# Minibinder mutations around a tryptophan on a DUF6869 protein

A loop tryptophan lay at the heart of the binding site on the target, a DUF6869 domain-containing protein from Acidovorax. Around it were further aromatic side chains and a helical stretch mixing acidic and hydrophobic residues. The starting design was a 64-residue minibinder. All structures and effects on binding described here were computed, and none was measured.

Target sequence: MTELDNLVDEWIIGQSHGGVGSEQWKSRQPLMLEVMSLPDGEPELAWQFILAVIARKPPQQVLEILSALLLEDLLTAHGPLFIGRAAQQAAACDVFKKLLGDVWLSSDDTPVWREVYAIAGVEPPFPDGWRGEASERQPLPDA

Starting design: MTKIEVARRARKVSLQEGIFLTPEETRAIFAGIAEAMEGKEEISEEEADALIDELLERVRRARQ

The two are predicted to dock like this:
């Protein structure tokens, strides 16, 4: 927890001053890159990280970065494992629900992509016909 | 890289550069990807990075 708290607090500082060009990001580069790798390799820690960032009530721009860089990657890599928790968290926390609706997923990324937008109560972000080669030209197999 | 992969990477690059795309700018990014990849299912990572740089430069210029 102390290690997680340090990652969260330092990451928020690193993201709060204009991105990768800022002194705050540059001075924290190893930590910023470590956090970017969590969704694939340490998904449970990534989940805890995401919740801890939200709990700090950071600026909206930090929350948008959290959604696109971490939550989106977590759902891409481990969507089926986390979709039930995402539903419970979105029902309990409006901030999480909004972040969930901001991820950019398609059927090519995870089998639970439709569920993500249903939980968030928004439409998917990509135009029709962008959901991969199969979705544009190939009808679904018989049921 | 498919159009979807290019679009997601473009957004990640934009956010890391401090560019928070509006809905209108997002539509322009999607349109630019569709135009550049017309008739193609995928492009290389090198081609995608060059396209993303061009599209985000268009966003920066339009904001001035």
């Amino acid at each position: 927890m102390t290690e997680l708290d340090n990652l969260v607090d330092e990451w928020i500082i690193g993201q709060s001053h204009g991105g990768v060009g800022s002194e705050q990001w540059k001075s924290r580069q190893p930590l910023m890159l470590e956090v970017m790798s969590l969704p694939d390799g340490e998904p449970e820690l990534a989940w805890q990280f995401i919740l801890a960032v939200i709990a700090r009530k950071p600026p909206q721009q930090v929350l948008e970065i959290l959604s696109a860089l971490l939550l989106e990657d977590l759902l891409t890599a481990h969507g089926p494992l986390f979709i039930g928790r995402a539903a419970q968290q979105a029902a309990a926390c409006d901030v999480f629900k909004k972040l969930l609706g901001d991820v950019w997923l398609s059927s090519d990324d995870t089998p639970v992509w439709r569920e993500v937008y249903a939980i968030a109560g928004v439409e998917p972000p990509f135009p029709d016909g962008w959901r991969g080669e199969a979705s544009e030209r190939q009808p679904l197999p018989d049921a | 890289m498919t159009k979807i992969e290019v679009a997601r990477r473009a957004r990640k690059v934009s956010l890391q550069e401090g560019i928070f795309l509006t809905p209108e700018e997002t539509r322009a990014i999607f349109a630019g990807i569709a135009e550049a990849m017309e008739g193609k299912e995928e492009i290389s990572e090198e081609e995608a990075d060059a396209l993303i740089d061009e599209l985000l430069e268009r966003v920066r210029r339009a904001r001035q």

The binder's first helix supplied most of the starting contacts. Its Arg8, Arg11 and Lys12 formed salt bridges with target Glu72, and both arginines also lay against that tryptophan, Trp104. From the second helix, binder Thr26 and Phe30 met Trp104 too, while Phe20, in the connecting loop, rested on target Gln61, Glu64 and Ile65.

## The binder's loop and the middle of its first helix

The loop mutation Phe20→Gln was expected to hurt binding relative to the start. Where the ring had covered target Gln61, Glu64 and Ile65, glutamine only grazed the first two, and binder Phe30 also lost contact with target Pro127. A flexible polar side chain probably could not replace the ring's broad nonpolar face.

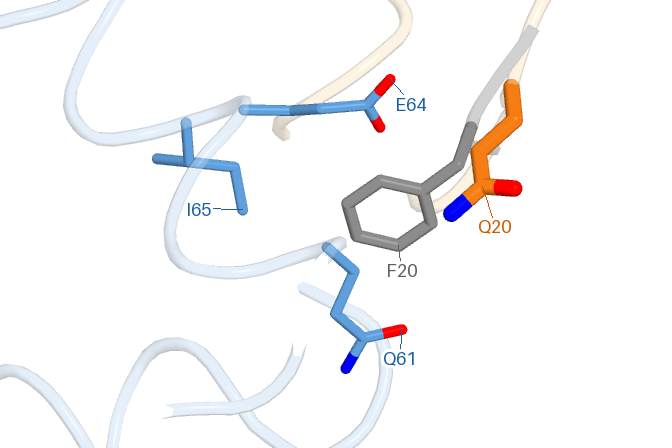
Binder Phe20→Gln, with the old side chain in gray, the new one in orange, and target Gln61, Glu64 and Ile65 in blue. These views use one predicted model apiece and draw its polar contacts as dashes; the discussion ignores those that don't recur across predictions.

Arg11→Phe, in the first helix, was expected to hurt greatly. Arginine had lain against target Ala68 and Trp104, paired with Glu72 and hydrogen-bonded to the backbone of Asp102. Phenylalanine kept only the Trp104 contact, having neither a charge nor a side-chain hydrogen-bond donor. Binder Ala7 gained contact with Trp104, but binder Arg8 and Phe30 came away from target Phe126.

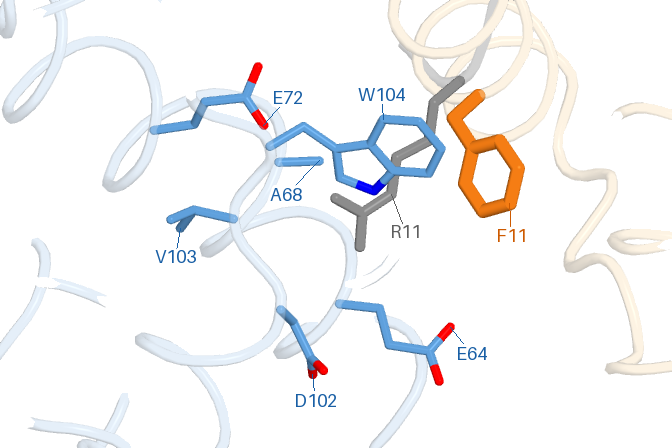
Binder Arg11→Phe with target Ala68, Glu72, Asp102 and Trp104.

The Phe20→Asn variant was expected to hurt binding severely. Asparagine, one carbon shorter than glutamine, retained just a faint touch on target Glu64. Packing also thinned elsewhere, including between binder Ile33 and target Trp130. The starting design remained the running best.

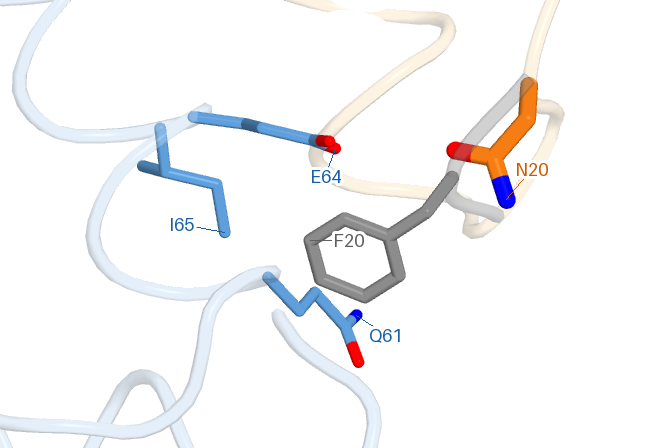
Binder Phe20→Asn beside target Gln61, Glu64 and Ile65.

## The ends of the first helix and the adjoining loop

Glu17→Gln was expected to help, and this variant became the running best. Both side chains only brushed target Gly18, so the mutation removed a negative charge at the rim without adding a contact there. Farther away, binder Arg8 gained packing against its salt-bridge partner, target Glu72. The local contacts did not explain the improvement.

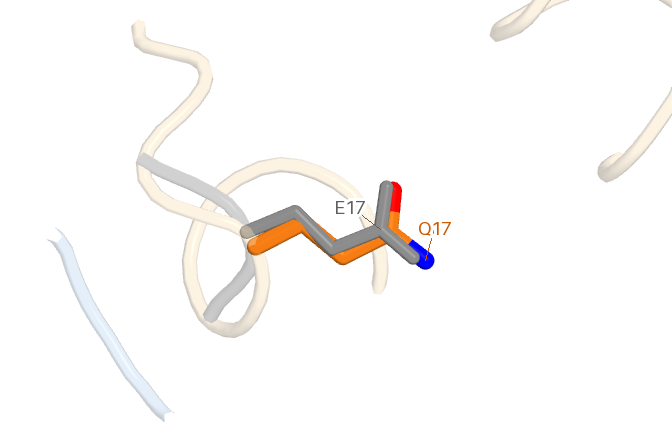
Binder Glu17→Gln, with no target residue near enough to be drawn.

With Gln17 carried forward, Phe20→Ile was expected to hurt substantially. Isoleucine still met target Gln61 and Glu64 but no longer reached Ile65. Hydrophobic character alone seemed insufficient, and the ring's length and flat shape probably mattered too.

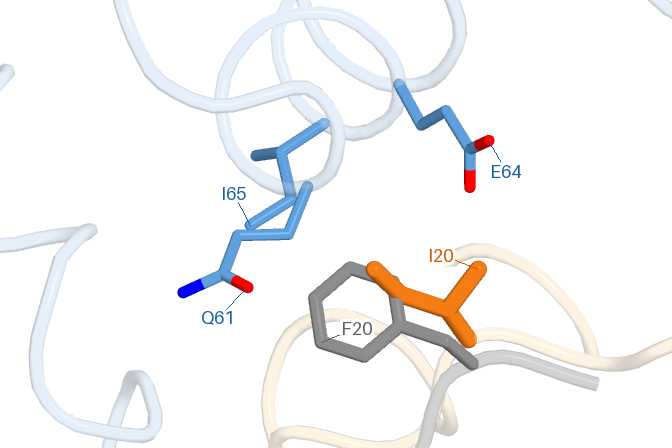
Binder Phe20→Ile beside target Gln61, Glu64 and Ile65.

Glu5→Asp, near the beginning of the helix, was expected to help. Glutamate had made no lasting contact with the target, whereas aspartate sat close to target Asp109. Two nearby negative charges would ordinarily repel, so this contact did not account for the gain. The running best now carried both Asp5 and Gln17.

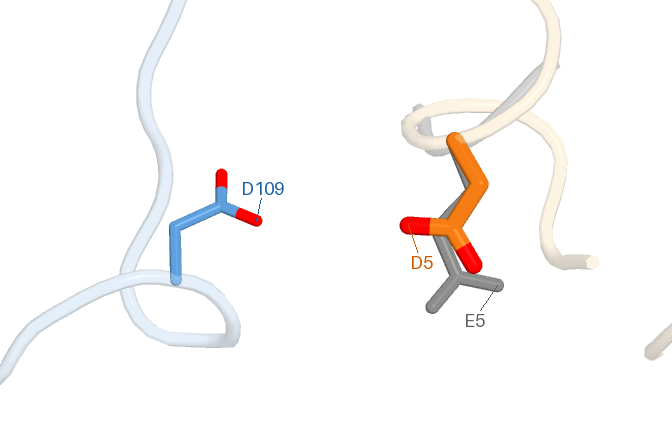
Binder Glu5→Asp near target Asp109.

## Around target Trp104 and Glu72

Against this running best, Arg11→His was expected to hurt badly. The variant could not be placed reliably on the target, leaving no new contacts to interpret. Histidine is shorter than arginine and mostly uncharged at neutral pH, so it plausibly failed to link target Glu72 with the Asp102 backbone.

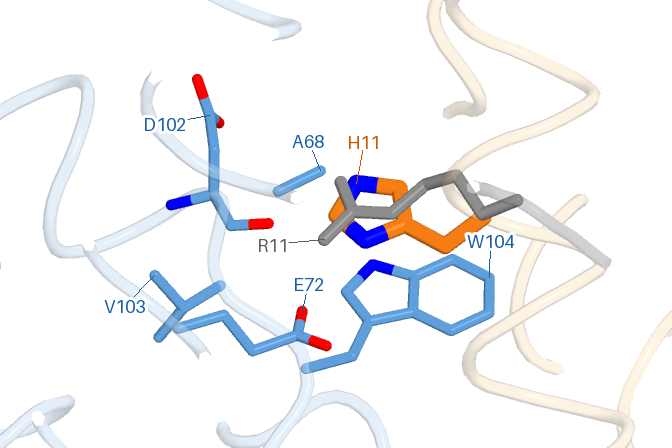
Binder Arg11→His with target Ala68, Glu72, Asp102 and Trp104.

In the second helix, Thr26→Asp was expected to hurt greatly. Both residues lay against target Trp104, but aspartate offered the ring a charged group in place of threonine's methyl and hydroxyl, and shielding that charge from water may have been costly. New contacts formed with target Arg137 and Leu140, while others disappeared, including the hydrogen bond from binder Arg8 to target Thr76.

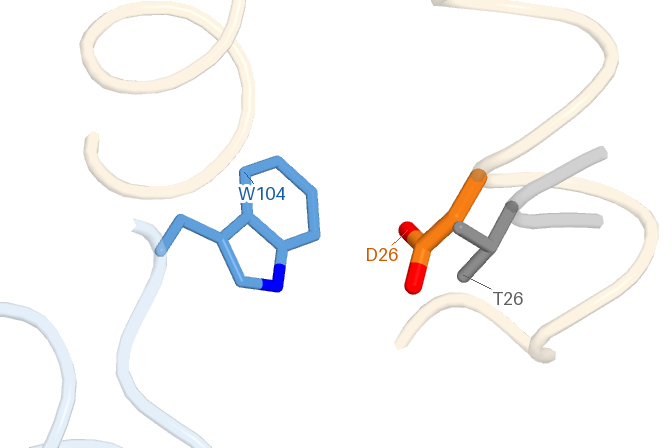
Binder Thr26→Asp beside target Trp104.

The mutation Arg8→Tyr was expected to hurt by a wide margin. In the running best, arginine formed salt bridges with target Glu72 and Asp109, hydrogen-bonded to Thr76 and the Trp104 backbone, and leaned against Trp104 and Phe126. Tyrosine merely skimmed target Glu72 and Asp73, and binder Lys12 lost its own bridge to Glu72. A neutral, rigid ring apparently could not serve so many polar partners.

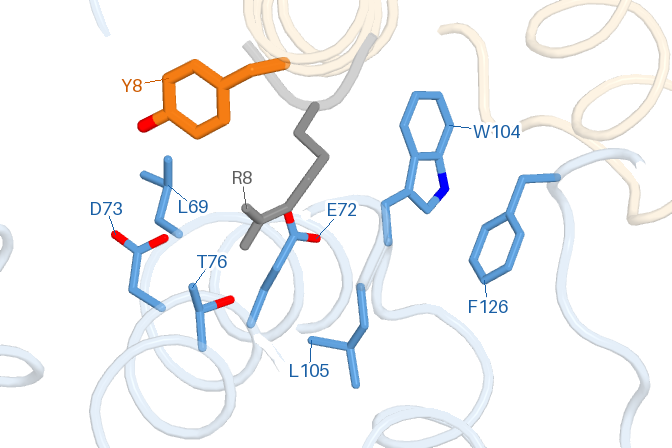
Binder Arg8→Tyr among target Glu72, Asp73, Thr76, Trp104 and Phe126.

One helical turn along, Lys12→Gly was expected to hurt severely. Removing the side chain erased its packing against target Leu69 and its salt bridges with Glu72 and Asp73. The binder shifted, its Arg8 pairing with target Asp73 and its Ile4 leaving target Ser106, Phe126 and Trp130. Both the missing charge and glycine's tendency to destabilize helices could have contributed.

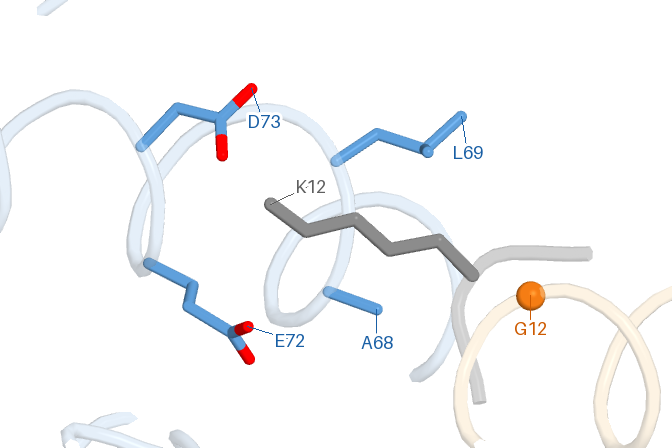
Binder Lys12→Gly with target Ala68, Leu69, Glu72 and Asp73.

## The patch at target Gln61, Glu64 and Ile65

Phe20→Val was expected to hurt markedly. Of the ring's target partners, the small branched side chain kept only Glu64, and binder Ala7 also lost contact with target Phe126. Like isoleucine, valine appeared too short to span the patch.

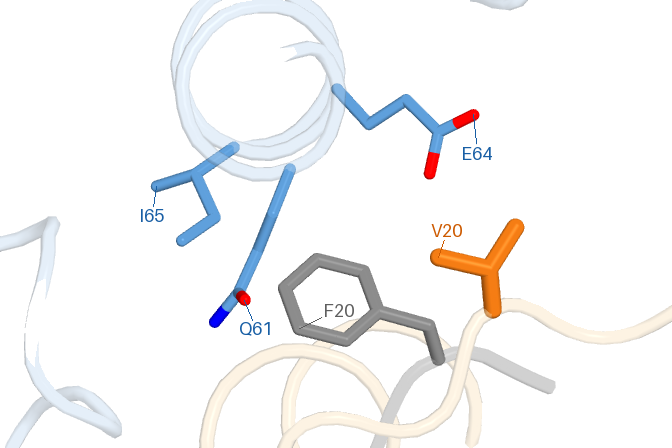
Binder Phe20→Val beside target Gln61, Glu64 and Ile65.

Phe20→Gln came up again, now alongside Asp5 and Gln17, and was expected to hurt greatly. This time glutamine rested against target Gln61 and hydrogen-bonded to Glu64, but it still missed Ile65. Binder Arg8 also lost its hydrogen bond to target Thr76. The new polar contact seemed a poor trade for the ring's packing.

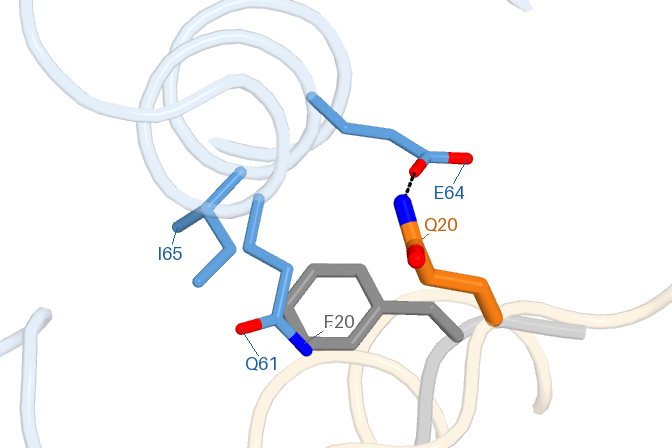
Binder Phe20→Gln with target Gln61, Glu64 and Ile65.

## Along the first helix, between target Trp130 and Ile65

Lys3→Trp was expected to hurt badly. Lysine had lain against target Trp130, whereas the variant had no dependable bound arrangement. The bulky double ring may have fitted poorly where a slender, flexible chain had been, but there were no contacts to confirm this.

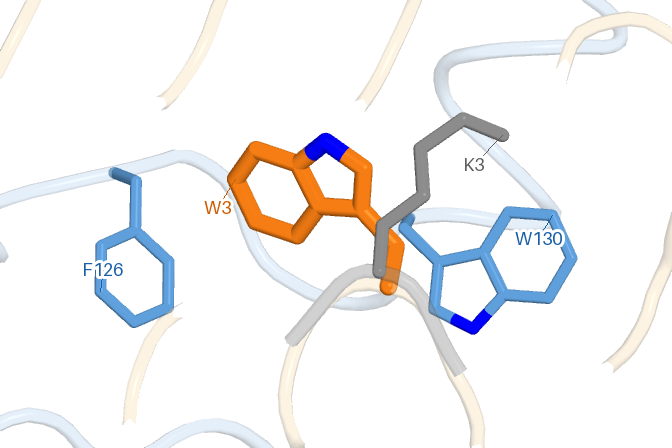
Binder Lys3→Trp near target Phe126 and Trp130.

Toward the other end of the helix, Leu15→Met was expected to hurt substantially. Methionine preserved the contacts with target Glu64 and Ile65 and added Ala68. Elsewhere, binder Ile4 parted from target Ser106, and binder Arg8 from target Thr76. These losses or methionine's greater flexibility may have outweighed the added contact, though the size of the setback remained unexplained.

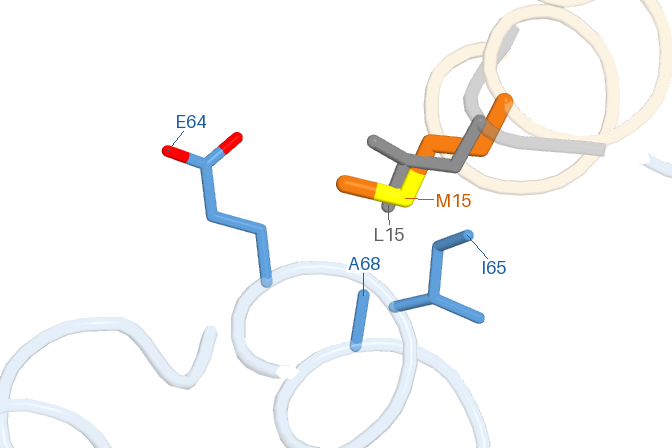
Binder Leu15→Met with target Glu64, Ile65 and Ala68.

The Ile4→Glu variant was expected to leave binding about unchanged, and it was not carried forward. Glutamate kept isoleucine's packing against target Ser106, Phe126 and Trp130, added a hydrogen bond to Ser106, and replaced packing against Arg131 with a salt bridge. However, it sat near the like charge of target Asp108, and binder Arg8 lost its bond to target Thr76. The gains and costs may have cancelled.

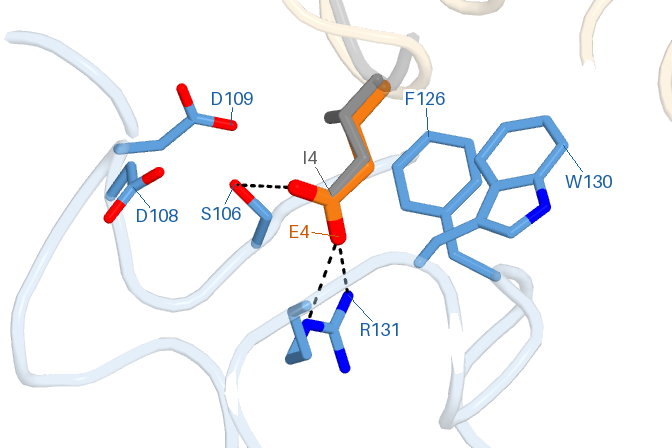
Binder Ile4→Glu among target Ser106, Asp108, Phe126, Trp130 and Arg131.

At mid-helix, Arg11→Val was expected to hurt severely. No trustworthy placement on the target emerged. Valine has neither the reach nor the polar groups to engage target Glu72 and the Asp102 backbone. Together with the phenylalanine and histidine variants, this suggested that the position depended on a long, positively charged hydrogen-bond donor.

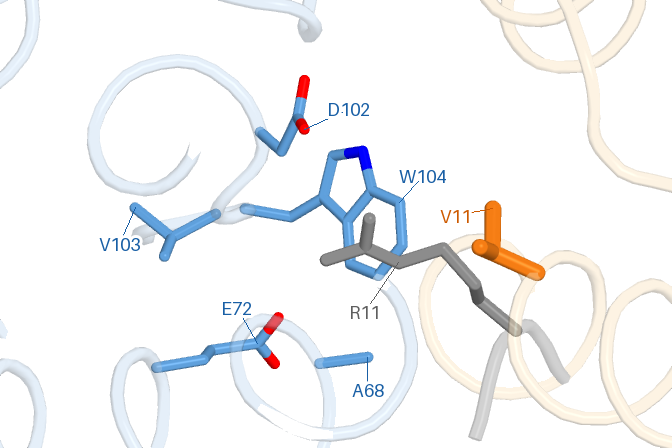
Binder Arg11→Val with target Ala68, Glu72, Asp102 and Trp104.

Ala7→Glu was expected to hurt greatly. In the running best, alanine's methyl group nestled against target Trp104 and Phe126, but with glutamate the binder's position became uncertain. A longer, charged side chain probably could not be accommodated against those rings.

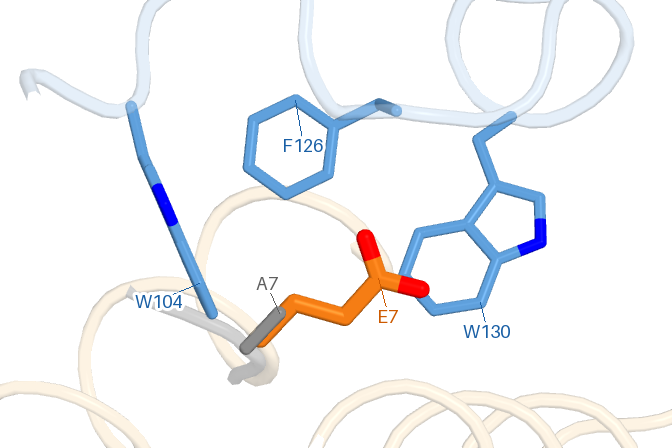
Binder Ala7→Glu, laid onto the earlier design's pose, with target Trp104, Phe126 and Trp130.

## The whole interface

The overall best design carried Glu5→Asp and Glu17→Gln, which together were expected to help binding greatly relative to the start. Its interface was predicted with confidence.

Final design: MTKIDVARRARKVSLQQGIFLTPEETRAIFAGIAEAMEGKEEISEEEADALIDELLERVRRARQ

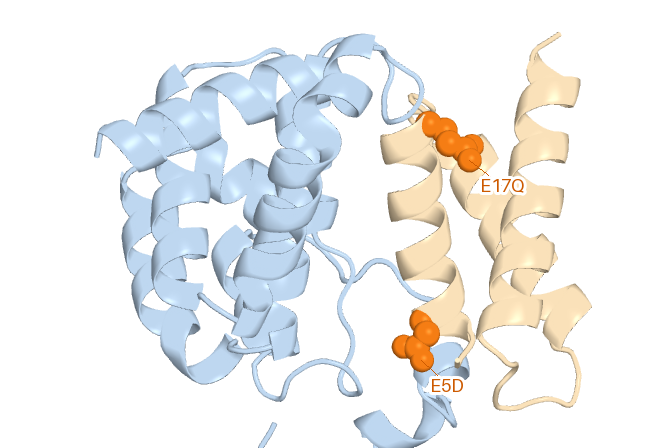
The final complex, with the target in pale blue, the binder in pale orange, and the side chains from Glu5→Asp and Glu17→Gln as orange spheres.

The predictions favored a binder helix presenting long, positive side chains to the acidic patch around target Glu72. Binder Arg8 and Arg11 combined salt bridges, hydrogen bonds to the target backbone and packing against target Trp104, while binder Lys12 reached target Asp73 as well. Every replacement tried at these positions was expected to hurt greatly.

Against target Trp104, Phe126 and Trp130, the favored binder kept a small Ala7, an uncharged Thr26 and a flexible Lys3. Binder Phe30 and Ile33 also packed there but were never varied, and position 4 accepted either isoleucine or glutamate. Over target Glu64 and Ile65, the predictions preferred binder Leu15 to methionine, and the Phe20 ring to every smaller substitute tried.

At the binder's rim, Asp5 and Gln17 were each favored over glutamate, for reasons the contacts left unclear. The changes to avoid, by these predictions, were removing the binder's central positive charges, placing acids at positions 7 or 26, putting tryptophan at position 3, and giving up the ring at position 20.